# Designing an antibody against a Clostridium PF12961 domain

The target was a PF12961 structural domain protein from Clostridium, possibly one domain of a longer chain. The site lay mainly along strands and adjoining loops, with a helix at its edge.

Target sequence: MAKVHELKIRPEYMHDIWDGTKTFEVRKDDRGFLTGDYLILREYAQQGTFGNYTGREVKVAVTYILRDSCYVRPGYVVMGIRKVGEKS

Starting antibody Fv: VH: QVQLQQSGAELAKPGASVNLSCKASGYTSTIYLIHWVKQRPGQGLEWIGYIIPGSGDTSYNQQFKDKATLTADKSSSTAYMQLSRLTYEDSSVYYCARGVYDYKSGYWYMDVWGTGTTVTVSS VL: DVLMTQIPLSLPVSLGDQASISCRSSQNLLDDNGINFLEWYLQKPGQSPKLLIYKASNRFSGVPDRFSGSGSGTDFTLKISRVEAEDLGVYYCFQSYQLPLTFGSGTKLEIK

In silico complex, binder last:
């Protein structure tokens, strides 16, 4: 059963995902991410001591997960992602 | 060339409510929010709050929480402020201002201001 | 709430003079990344405010280089190197570090 995870993302990374230059996400694996899961990346812009969701979001599919502790800090994953509806 | 067009002057009696509008015209593809600012005659500026038209999320100055209600219609690029239970102290010019996030600087600033709406509360 | 104190409240000048306006915040506006959340706005007579400076020292697009901002933390200064007629009006500092967002009381730049 594919899960949908809602995550905050900084505006600069949202921009890069939107234009196609960023095709991965690095996250602490506090959710049990699996290949085939989806991420809803909600843009969150910090200002001083407060922040706001901007109202922009993107849904991506998790296409690959790198967990190897030789290359990734333990407890973290690198996820390959693809925007939903984008042809491969 | 973004402009914020504000609704016309309002004359109201104490206890009434008024609705002010702020319509964005011109092209914008950036993240933005709409601030509302009060200026009493001959006095300085007071921040009321802001709304994020994309999500409808708001933030209010506590002093205005029970006075002002902010809403937005994303499809028409229009933000609204309702002022309720008007008193003579609500007589002021009310500005809207666009807050934009500048990706290069990583900073929100108010880059475009409306022309203001005068509200006069009179018996 | 962050109190923003401006000095002077009125600044009479002759055209061509240098002008200097001070803004002091009741709380630190400098974050852990070295960013000051302090802006300057000008409201010319009969007009809406307009952005001049953000991040304490960055000029907004189209703002002449005779305007410069400086300072950090709680003490900030706006300088105008050679005042021109179009510079007259009320200058406001503004903090965007914490809610509620707050303006200074304003400094009126006017001709002697």
């Amino acid at each position: 059963m594919a899960k949908v995870h809602e995550l905050k993302i900084r505006p600069e990374y949202m921009h890069d995902i939107w234009d196609g230059t960023k095709t991965f996400e690095v996250r602490k694996d506090d959710r049990g991410f699996l290949t085939g899961d989806y991420l809803i990346l909600r843009e969150y812009a910090q200002q001083g001591t407060f922040g706001n969701y901007t109202g922009r979001e993107v849904k991506v599919a998790v296409t690959y997960i790198l967990r190897d502790s030789c290359y990734v800090r333990p407890g973290y994953v690198v996820m390959g992602i693809r925007k939903v509806g984008e042809k491969s | 060339q973004v402009q914020l067009q504000q609704s016309g002057a309002e004359l109201a009696k104490p206890g009434a409510s008024v609705n002010l509008s702020c319509k964005a015209s011109g092209y914008t593809s950036t993240i933005y929010l709409i601030h509302w600012v009060k200026q009493r005659p001959g006095q300085g500026l007071e921040w009321i709050g802001y709304i994020i038209p994309g999500s409808g999320d708001t933030s209010y100055n506590q002093q205005f929480k029970d006075k002002a209600t902010l809403t937005a219609d994303k499809s028409s690029s229009t933000a609204y402020m309702q002022l309720s239970r008007l008193t003579y102290e609500d007589s002021s010019v009310y500005y809207c201002a666009r807050g934009v996030y500048d990706y290069k600087s990583g900073y929100w600033y108010m880059d475009v201001w409306g022309t203001g709406t005068t509200v006069t509360v009179s018996s | 709430d962050v109190l923003m104190t401006q000095i002077p409240l009125s600044l009479p000048v002759s055209l061509g003079d240098q002008a200097s306006i001070s803004c002091r915040s009741s709380q630190n506006l400098l974050d852990d990344n070295g960013i000051n959340f302090l802006e300057w706005y000008l409201q010319k007579p009969g007009q809406s405010p307009k952005l001049l400076i953000y991040k304490a020292s960055n000029r907004f697009s189209g703002v002449p280089d005779r305007f410069s901002g400086s300072g950090s933390g709680t003490d900030f200064t706006l300088k105008i190197s050679r005042v021109e007629a179009e510079d007259l009006g009320v200058y406001y500092c503004f903090q965007s570090y914490q809610l509620p967002l707050t303006f200074g009381s304003g400094t009126k730049l006017e001709i002697k």

Heavy and light chain residues carry the prefixes H: and L:, target residues have none, and each chain is numbered sequentially. All structures and binding effects came from computer prediction, not experiment. Each round was compared with the working design, the best so far.

## CDR-L3 and CDR-H3

Round 1 tried L:S96N/L:Y97L. The serine had hydrogen-bonded to Q47 and rested against it, while the tyrosine lay on G48 and T49. Predicted affinity decreased. The antibody shifted, with asparagine holding Q47 only by a backbone hydrogen bond and leucine losing the packing on T49. A looser grip on this stretch may explain the drop.

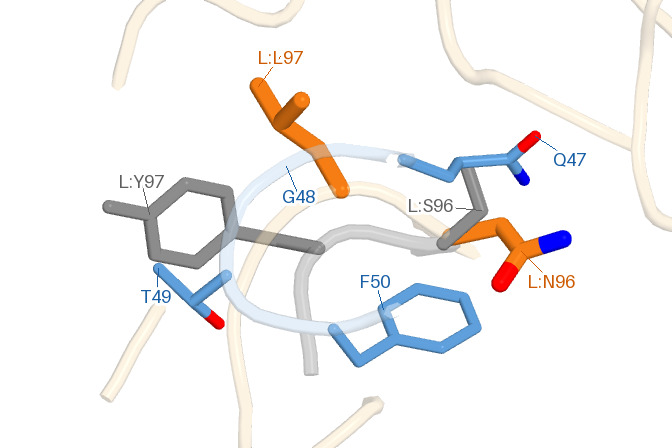
L:S96N/L:Y97L beside Q47, G48, T49 and F50, with old side chains gray, new ones orange and target residues blue. These views use one predicted model apiece and draw its polar contacts as dashes; a bond that most other predictions lack is treated as absent in the text.

Round 2 made H:Y103N/L:S96T, replacing that serine and a tyrosine that touched P11 and E12 and hydrogen-bonded to R56. The pair was predicted to be harmless, but offered no gain and was dropped. In a shifted pose, asparagine merely leaned on R56, while threonine kept the Q47 bond and reached F50, perhaps compensating.

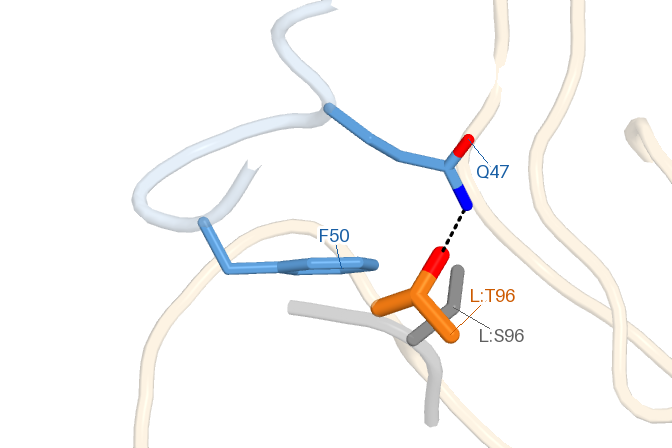
L:S96T with Q47 and F50.

In round 3 came H:Y101L/L:Y97D/L:L99G. The old side chains had covered P11 and A45, G48 and T49, and F50, respectively. This was predicted to diminish binding. Leucine kept the heavy-chain contacts, but aspartate retained only hydrogen bonds to T49 and glycine hardly reached F50, suggesting that lost packing mattered.

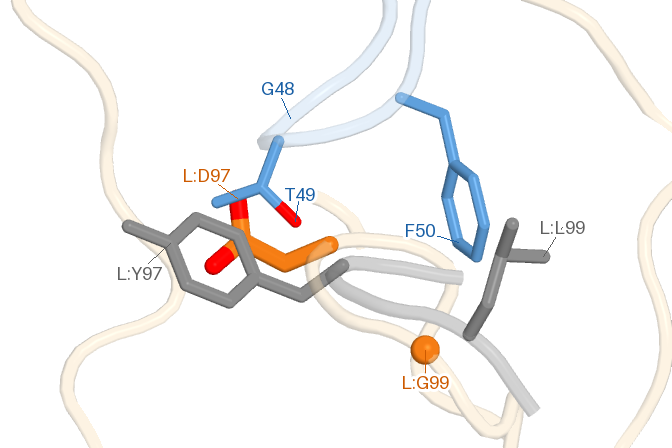
L:Y97D/L:L99G near G48, T49 and F50.

Round 4 combined H:I52D/H:G99W/L:Y97L. Isoleucine had sat against N52 and T54, glycine had no lasting contact, and tyrosine lay on G48 and T49. Predicted affinity increased, and this became the working design. The pose moved: aspartate hydrogen-bonded to N52, tryptophan settled against F50, and leucine kept the backbone pairing with T49. Extra aromatic packing was a plausible benefit, though no replacement was tested alone.

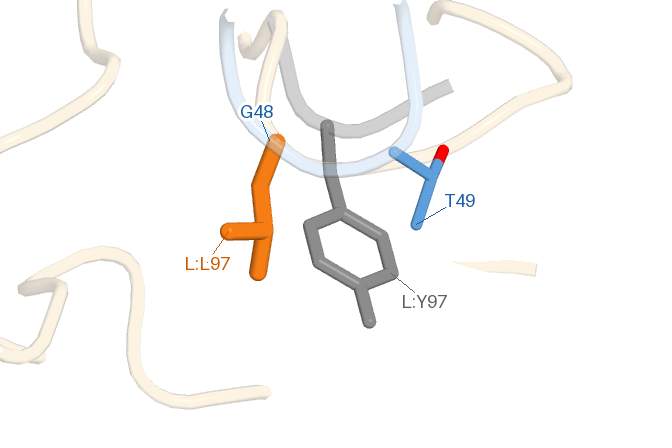
L:Y97L alongside G48 and T49.

## CDR-H1, CDR-L1 and their neighbours

Round 5 tested H:I31L/H:Y103L, where isoleucine now spanned Y53, T54 and G55 and tyrosine rested on R56. The combination was predicted to be harmful. H:L31 touched only G55, and H:L103 left R56 for P11 and H15. The leucines probably fitted this edge less well.

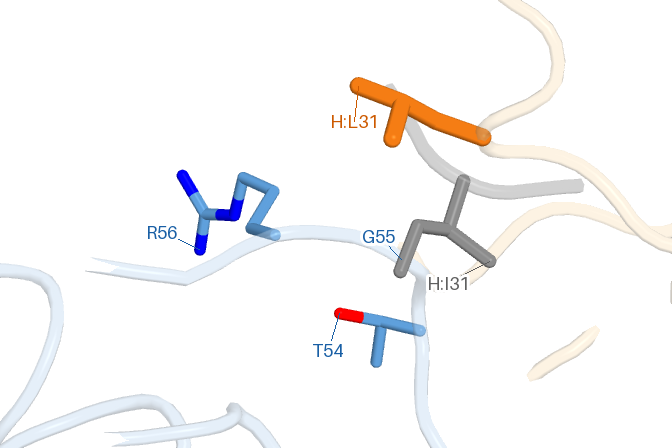
H:I31L near T54, G55 and R56, with the old binder laid onto the new pose.

Round 6 introduced L:E39I/L:L99R. Glutamate had only grazed Q47, and leucine made a backbone hydrogen bond to T49. Predicted affinity decreased sharply. No reliable pose emerged, so contacts could not explain the loss, though a charged arginine near F50 might have fitted poorly.

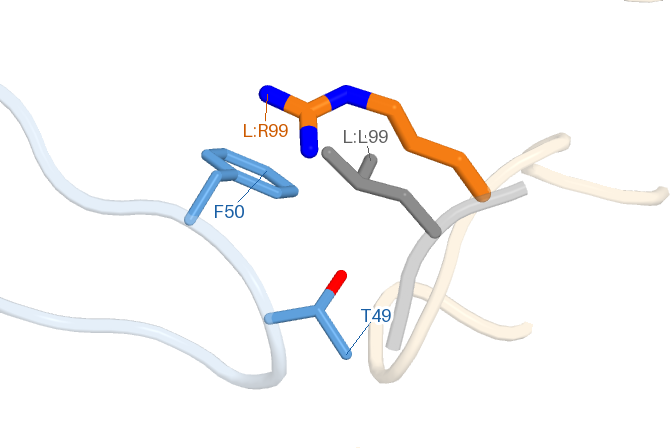
L:L99R with T49 and F50.

Round 7 brought H:L33N/H:Y101F. Leucine had leaned on F50 and N52, and tyrosine on P11, A45 and T54. These replacements were predicted to boost binding, and both entered the working design. Asparagine hydrogen-bonded to the Y53 backbone, phenylalanine kept the tyrosine's contacts, and H:Y50 regained a bond to N52. The added polar pairing may have helped, as may removing a hydroxyl from a largely nonpolar patch.

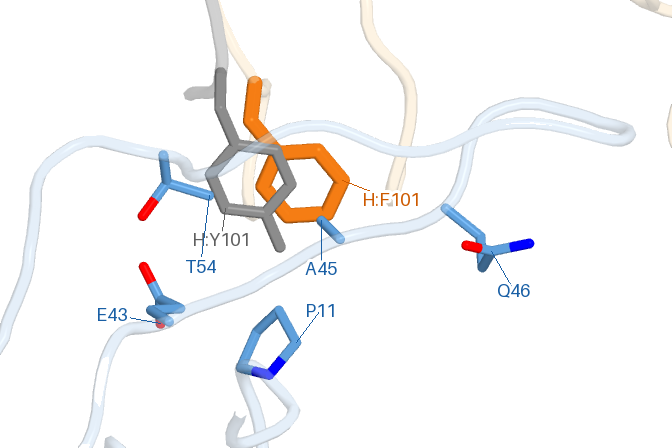
H:Y101F among P11, E43, A45, Q46 and T54.

Round 8 restored earlier residues with H:N33L/L:L97Y, replacing the asparagine bonded to Y53 and the leucine against T49. The reversal was predicted to be harmful. H:L33 returned to F50 without the Y53 bond, while L:Y97 packed on G48 and kept the T49 backbone pairing. This supported a role for asparagine without isolating it.

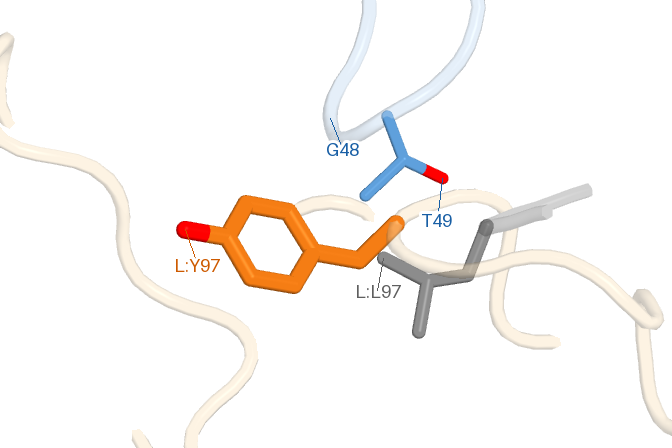
L:L97Y next to G48 and T49.

## The aromatic rings of CDR-H3

Round 9 tried H:Y103E/H:Y107N/L:F37Y. H:Y103 by now touched P11 and hydrogen-bonded to E43 and R56, while the other rings flanked Q47, with L:F37 also on G48. Predicted affinity decreased steeply, and the model found no trustworthy pose. Repulsion between the new glutamate and E43 was one possible cause.

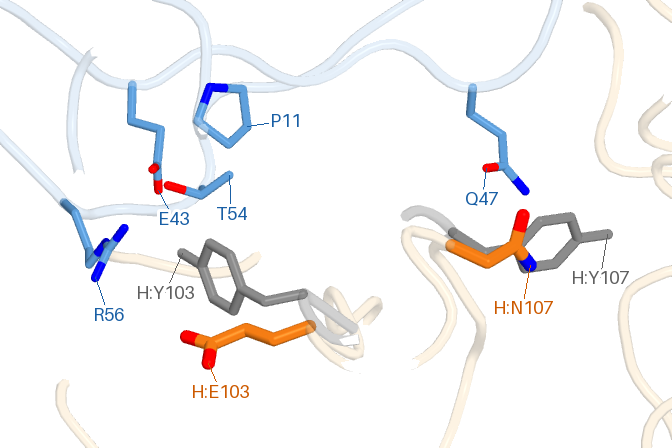
H:Y103E/H:Y107N laid onto the earlier design's pose, near P11, E43, Q47, T54 and R56.

Round 10 made H:Y103T/H:W108L/L:S96L. Besides the tyrosine at E43 and R56 and the serine at Q47, it replaced a tryptophan that touched A45, Q47 and N52 through T54 and hydrogen-bonded to the A45 backbone. The set was predicted to diminish binding greatly. The antibody shifted, threonine made no steady contact, and H:L108 reached only Q47 and N52. The smaller side chains probably left too much surface uncovered.

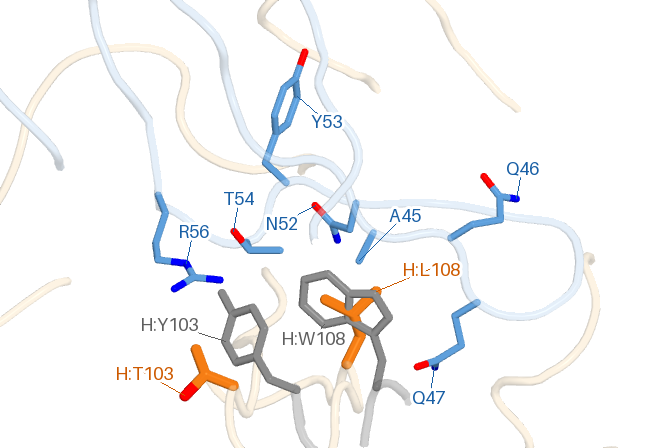
H:Y103T/H:W108L with A45, Q46, Q47, N52, Y53, T54 and R56.

Round 11 tested H:S55W/H:F101A/H:W108E. Serine had just brushed R42 and Y53, whereas the phenylalanine and tryptophan both covered A45 and T54. This was predicted to be very harmful. No dependable pose remained, conceivably because both central rings were gone.

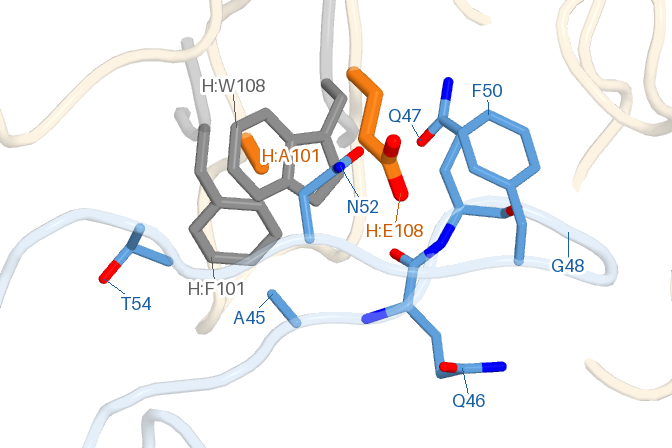
H:F101A/H:W108E laid onto the earlier design's pose, near A45, Q47, F50, N52 and T54.

In round 12, H:W99Y/H:Y103K replaced the tryptophan that packed on Q47 and F50 and bonded to N52, along with the tyrosine bridging E43 and R56. A large decrease in predicted affinity followed. H:Y99 offered only a hydrogen bond to Q47, and lysine placed a positive charge beside R56. Lost packing and repulsion probably both contributed.

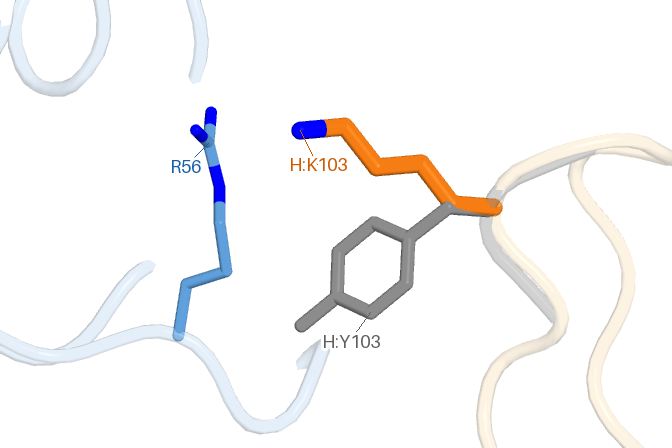
H:Y103K beside R56, with the old binder laid onto the new pose.

Round 13 combined H:F101Y/H:Y107A/L:S96Y. Phenylalanine had covered P11, A45 and T54, and the other residues met Q47. The trio was predicted to diminish binding severely, leaving no credible pose. Since earlier designs had accommodated H:Y101, suspicion fell more on the changes around Q47.

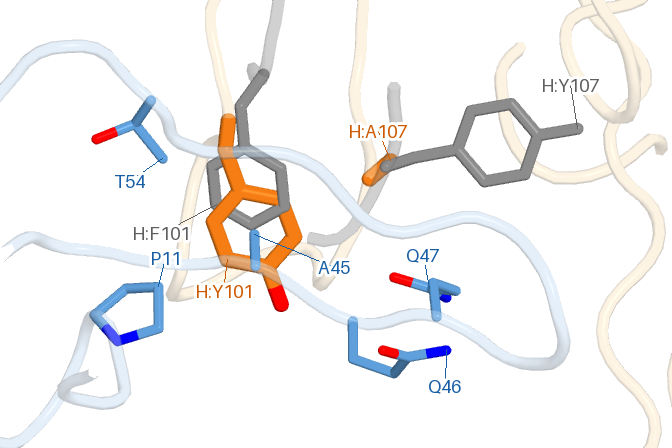
H:F101Y/H:Y107A with P11, A45, Q46, Q47 and T54.

Round 14 introduced H:F101R/L:L97M/L:L99G, replacing that phenylalanine and the leucines on T49 and F50. Predicted affinity again decreased markedly. Without a reliable pose the cause stayed uncertain, but arginine seemed ill suited to P11 and A45, and glycine had no side chain for F50.

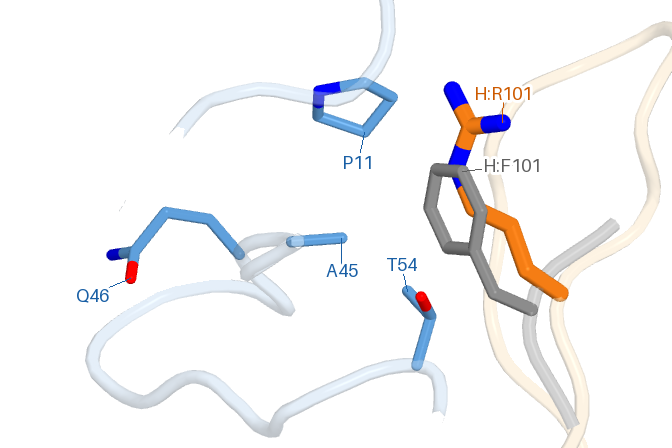
H:F101R laid onto the earlier design's pose, near P11, A45, Q46 and T54.

## CDR-H2

Round 15 tried H:Y50E/H:S55T/L:F37L. Tyrosine had hydrogen-bonded to N52, serine skimmed R42 and Y53, and phenylalanine lay across Q47 and G48. The replacements were predicted to be harmful. Glutamate left N52 and scarcely met F50, threonine had no stable contact, and leucine kept only Q47. Giving up those ring contacts was the likely cost.

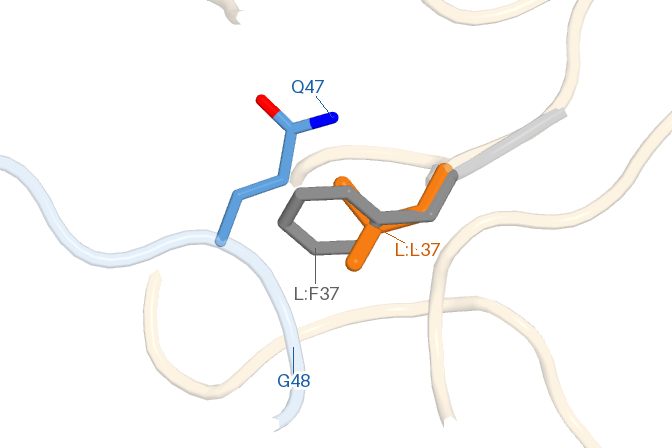
L:F37L near Q47 and G48, with the old binder laid onto the new pose.

Round 16 made H:D52N/H:G54D/H:Y103G. Aspartate had rested on Y53, glycine lay at the fringe of R42, and tyrosine spanned P11, E43 and R56. They were predicted to diminish binding substantially. H:N52 bonded to target N52 and H:D54 formed a salt bridge with R42, but H:G103 held nothing, and the H:N33 bond to Y53 and H:Y50 bond to N52 vanished. The losses apparently outweighed the gains.

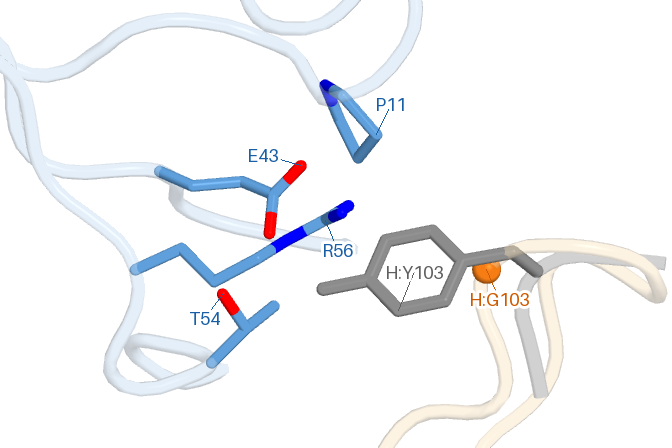
H:Y103G with P11, E43, T54 and R56.

## The Q47 to T54 stretch

Round 17 paired H:W108Y/L:L97Q, replacing the central tryptophan bonded to the A45 backbone and the leucine on T49. Predicted affinity decreased heavily. Yet glutamine kept the leucine's contacts, and tyrosine kept most of the packing while bonding to the backbone of N52 through T54. The A45 bond and some neighbouring contacts disappeared, but these hardly explained so large a fall.

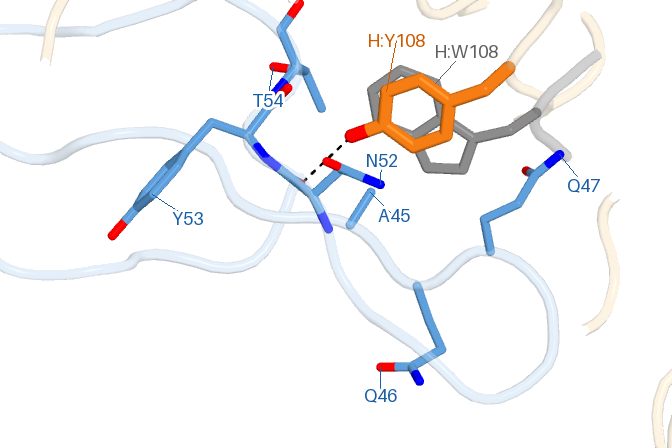
H:W108Y among A45, Q46, Q47, N52, Y53 and T54.

Round 18 tested H:Y107L/L:S96E/L:L97A. Tyrosine and serine had flanked Q47, and leucine held T49. The set was predicted to be highly harmful, and no convincing pose was found. Disturbing Q47 from both chains may have been responsible.

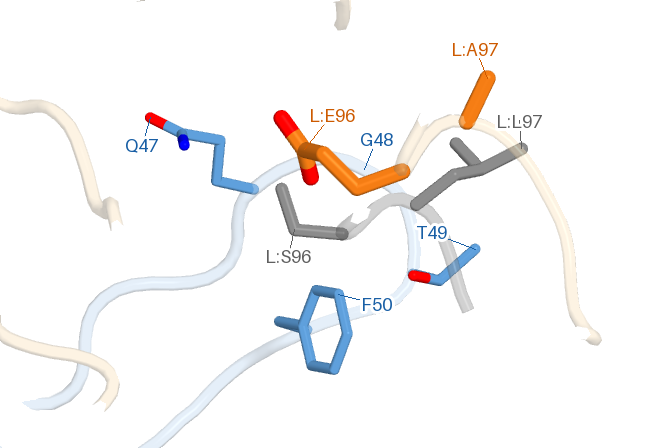
L:S96E/L:L97A beside Q47, G48, T49 and F50.

## What this target wants

The best design came from round 7 and carried H:L33N/H:I52D/H:G99W/H:Y101F/L:Y97L. Its predicted affinity was far above that of the starting antibody, although the modelled interface was only moderately confident.

Final sequence: VH: QVQLQQSGAELAKPGASVNLSCKASGYTSTIYNIHWVKQRPGQGLEWIGYIDPGSGDTSYNQQFKDKATLTADKSSSTAYMQLSRLTYEDSSVYYCARWVFDYKSGYWYMDVWGTGTTVTVSS VL: DVLMTQIPLSLPVSLGDQASISCRSSQNLLDDNGINFLEWYLQKPGQSPKLLIYKASNRFSGVPDRFSGSGSGTDFTLKISRVEAEDLGVYYCFQSLQLPLTFGSGTKLEIK

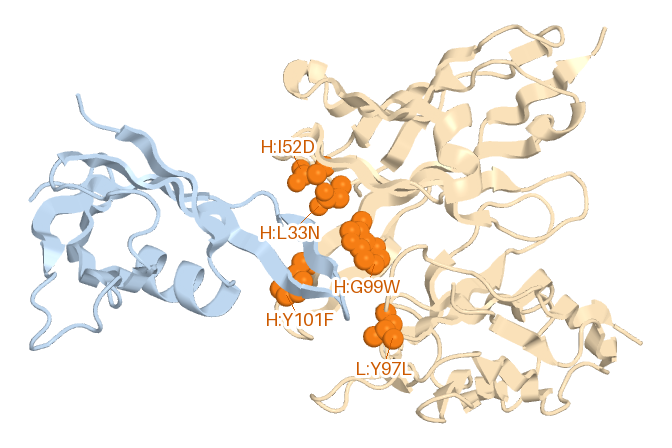
The whole final complex, with the target pale blue, the binder pale orange and side chains that differ from the start as orange spheres.

The predictions favored an aromatic CDR-H3: H:W99 on F50, H:F101 over P11 and A45, H:Y103 bridging E43 and R56, H:Y107 against Q47, and H:W108 spanning the centre. Around it, they favored polar partners, with H:N33 for the Y53 backbone and H:Y50 for N52. On the light chain, they favored a small hydroxyl side chain at L:96 and the L:F37 ring for Q47, backbone pairing between L:L97 and T49, and nonpolar L:L99 and L:L101 against F50.

They disfavored shrinking the central rings, placing charges at H:101, H:103 or H:108, and putting bulky side chains at L:96. Because replacements always came in groups, these preferences remained inferences about individual positions.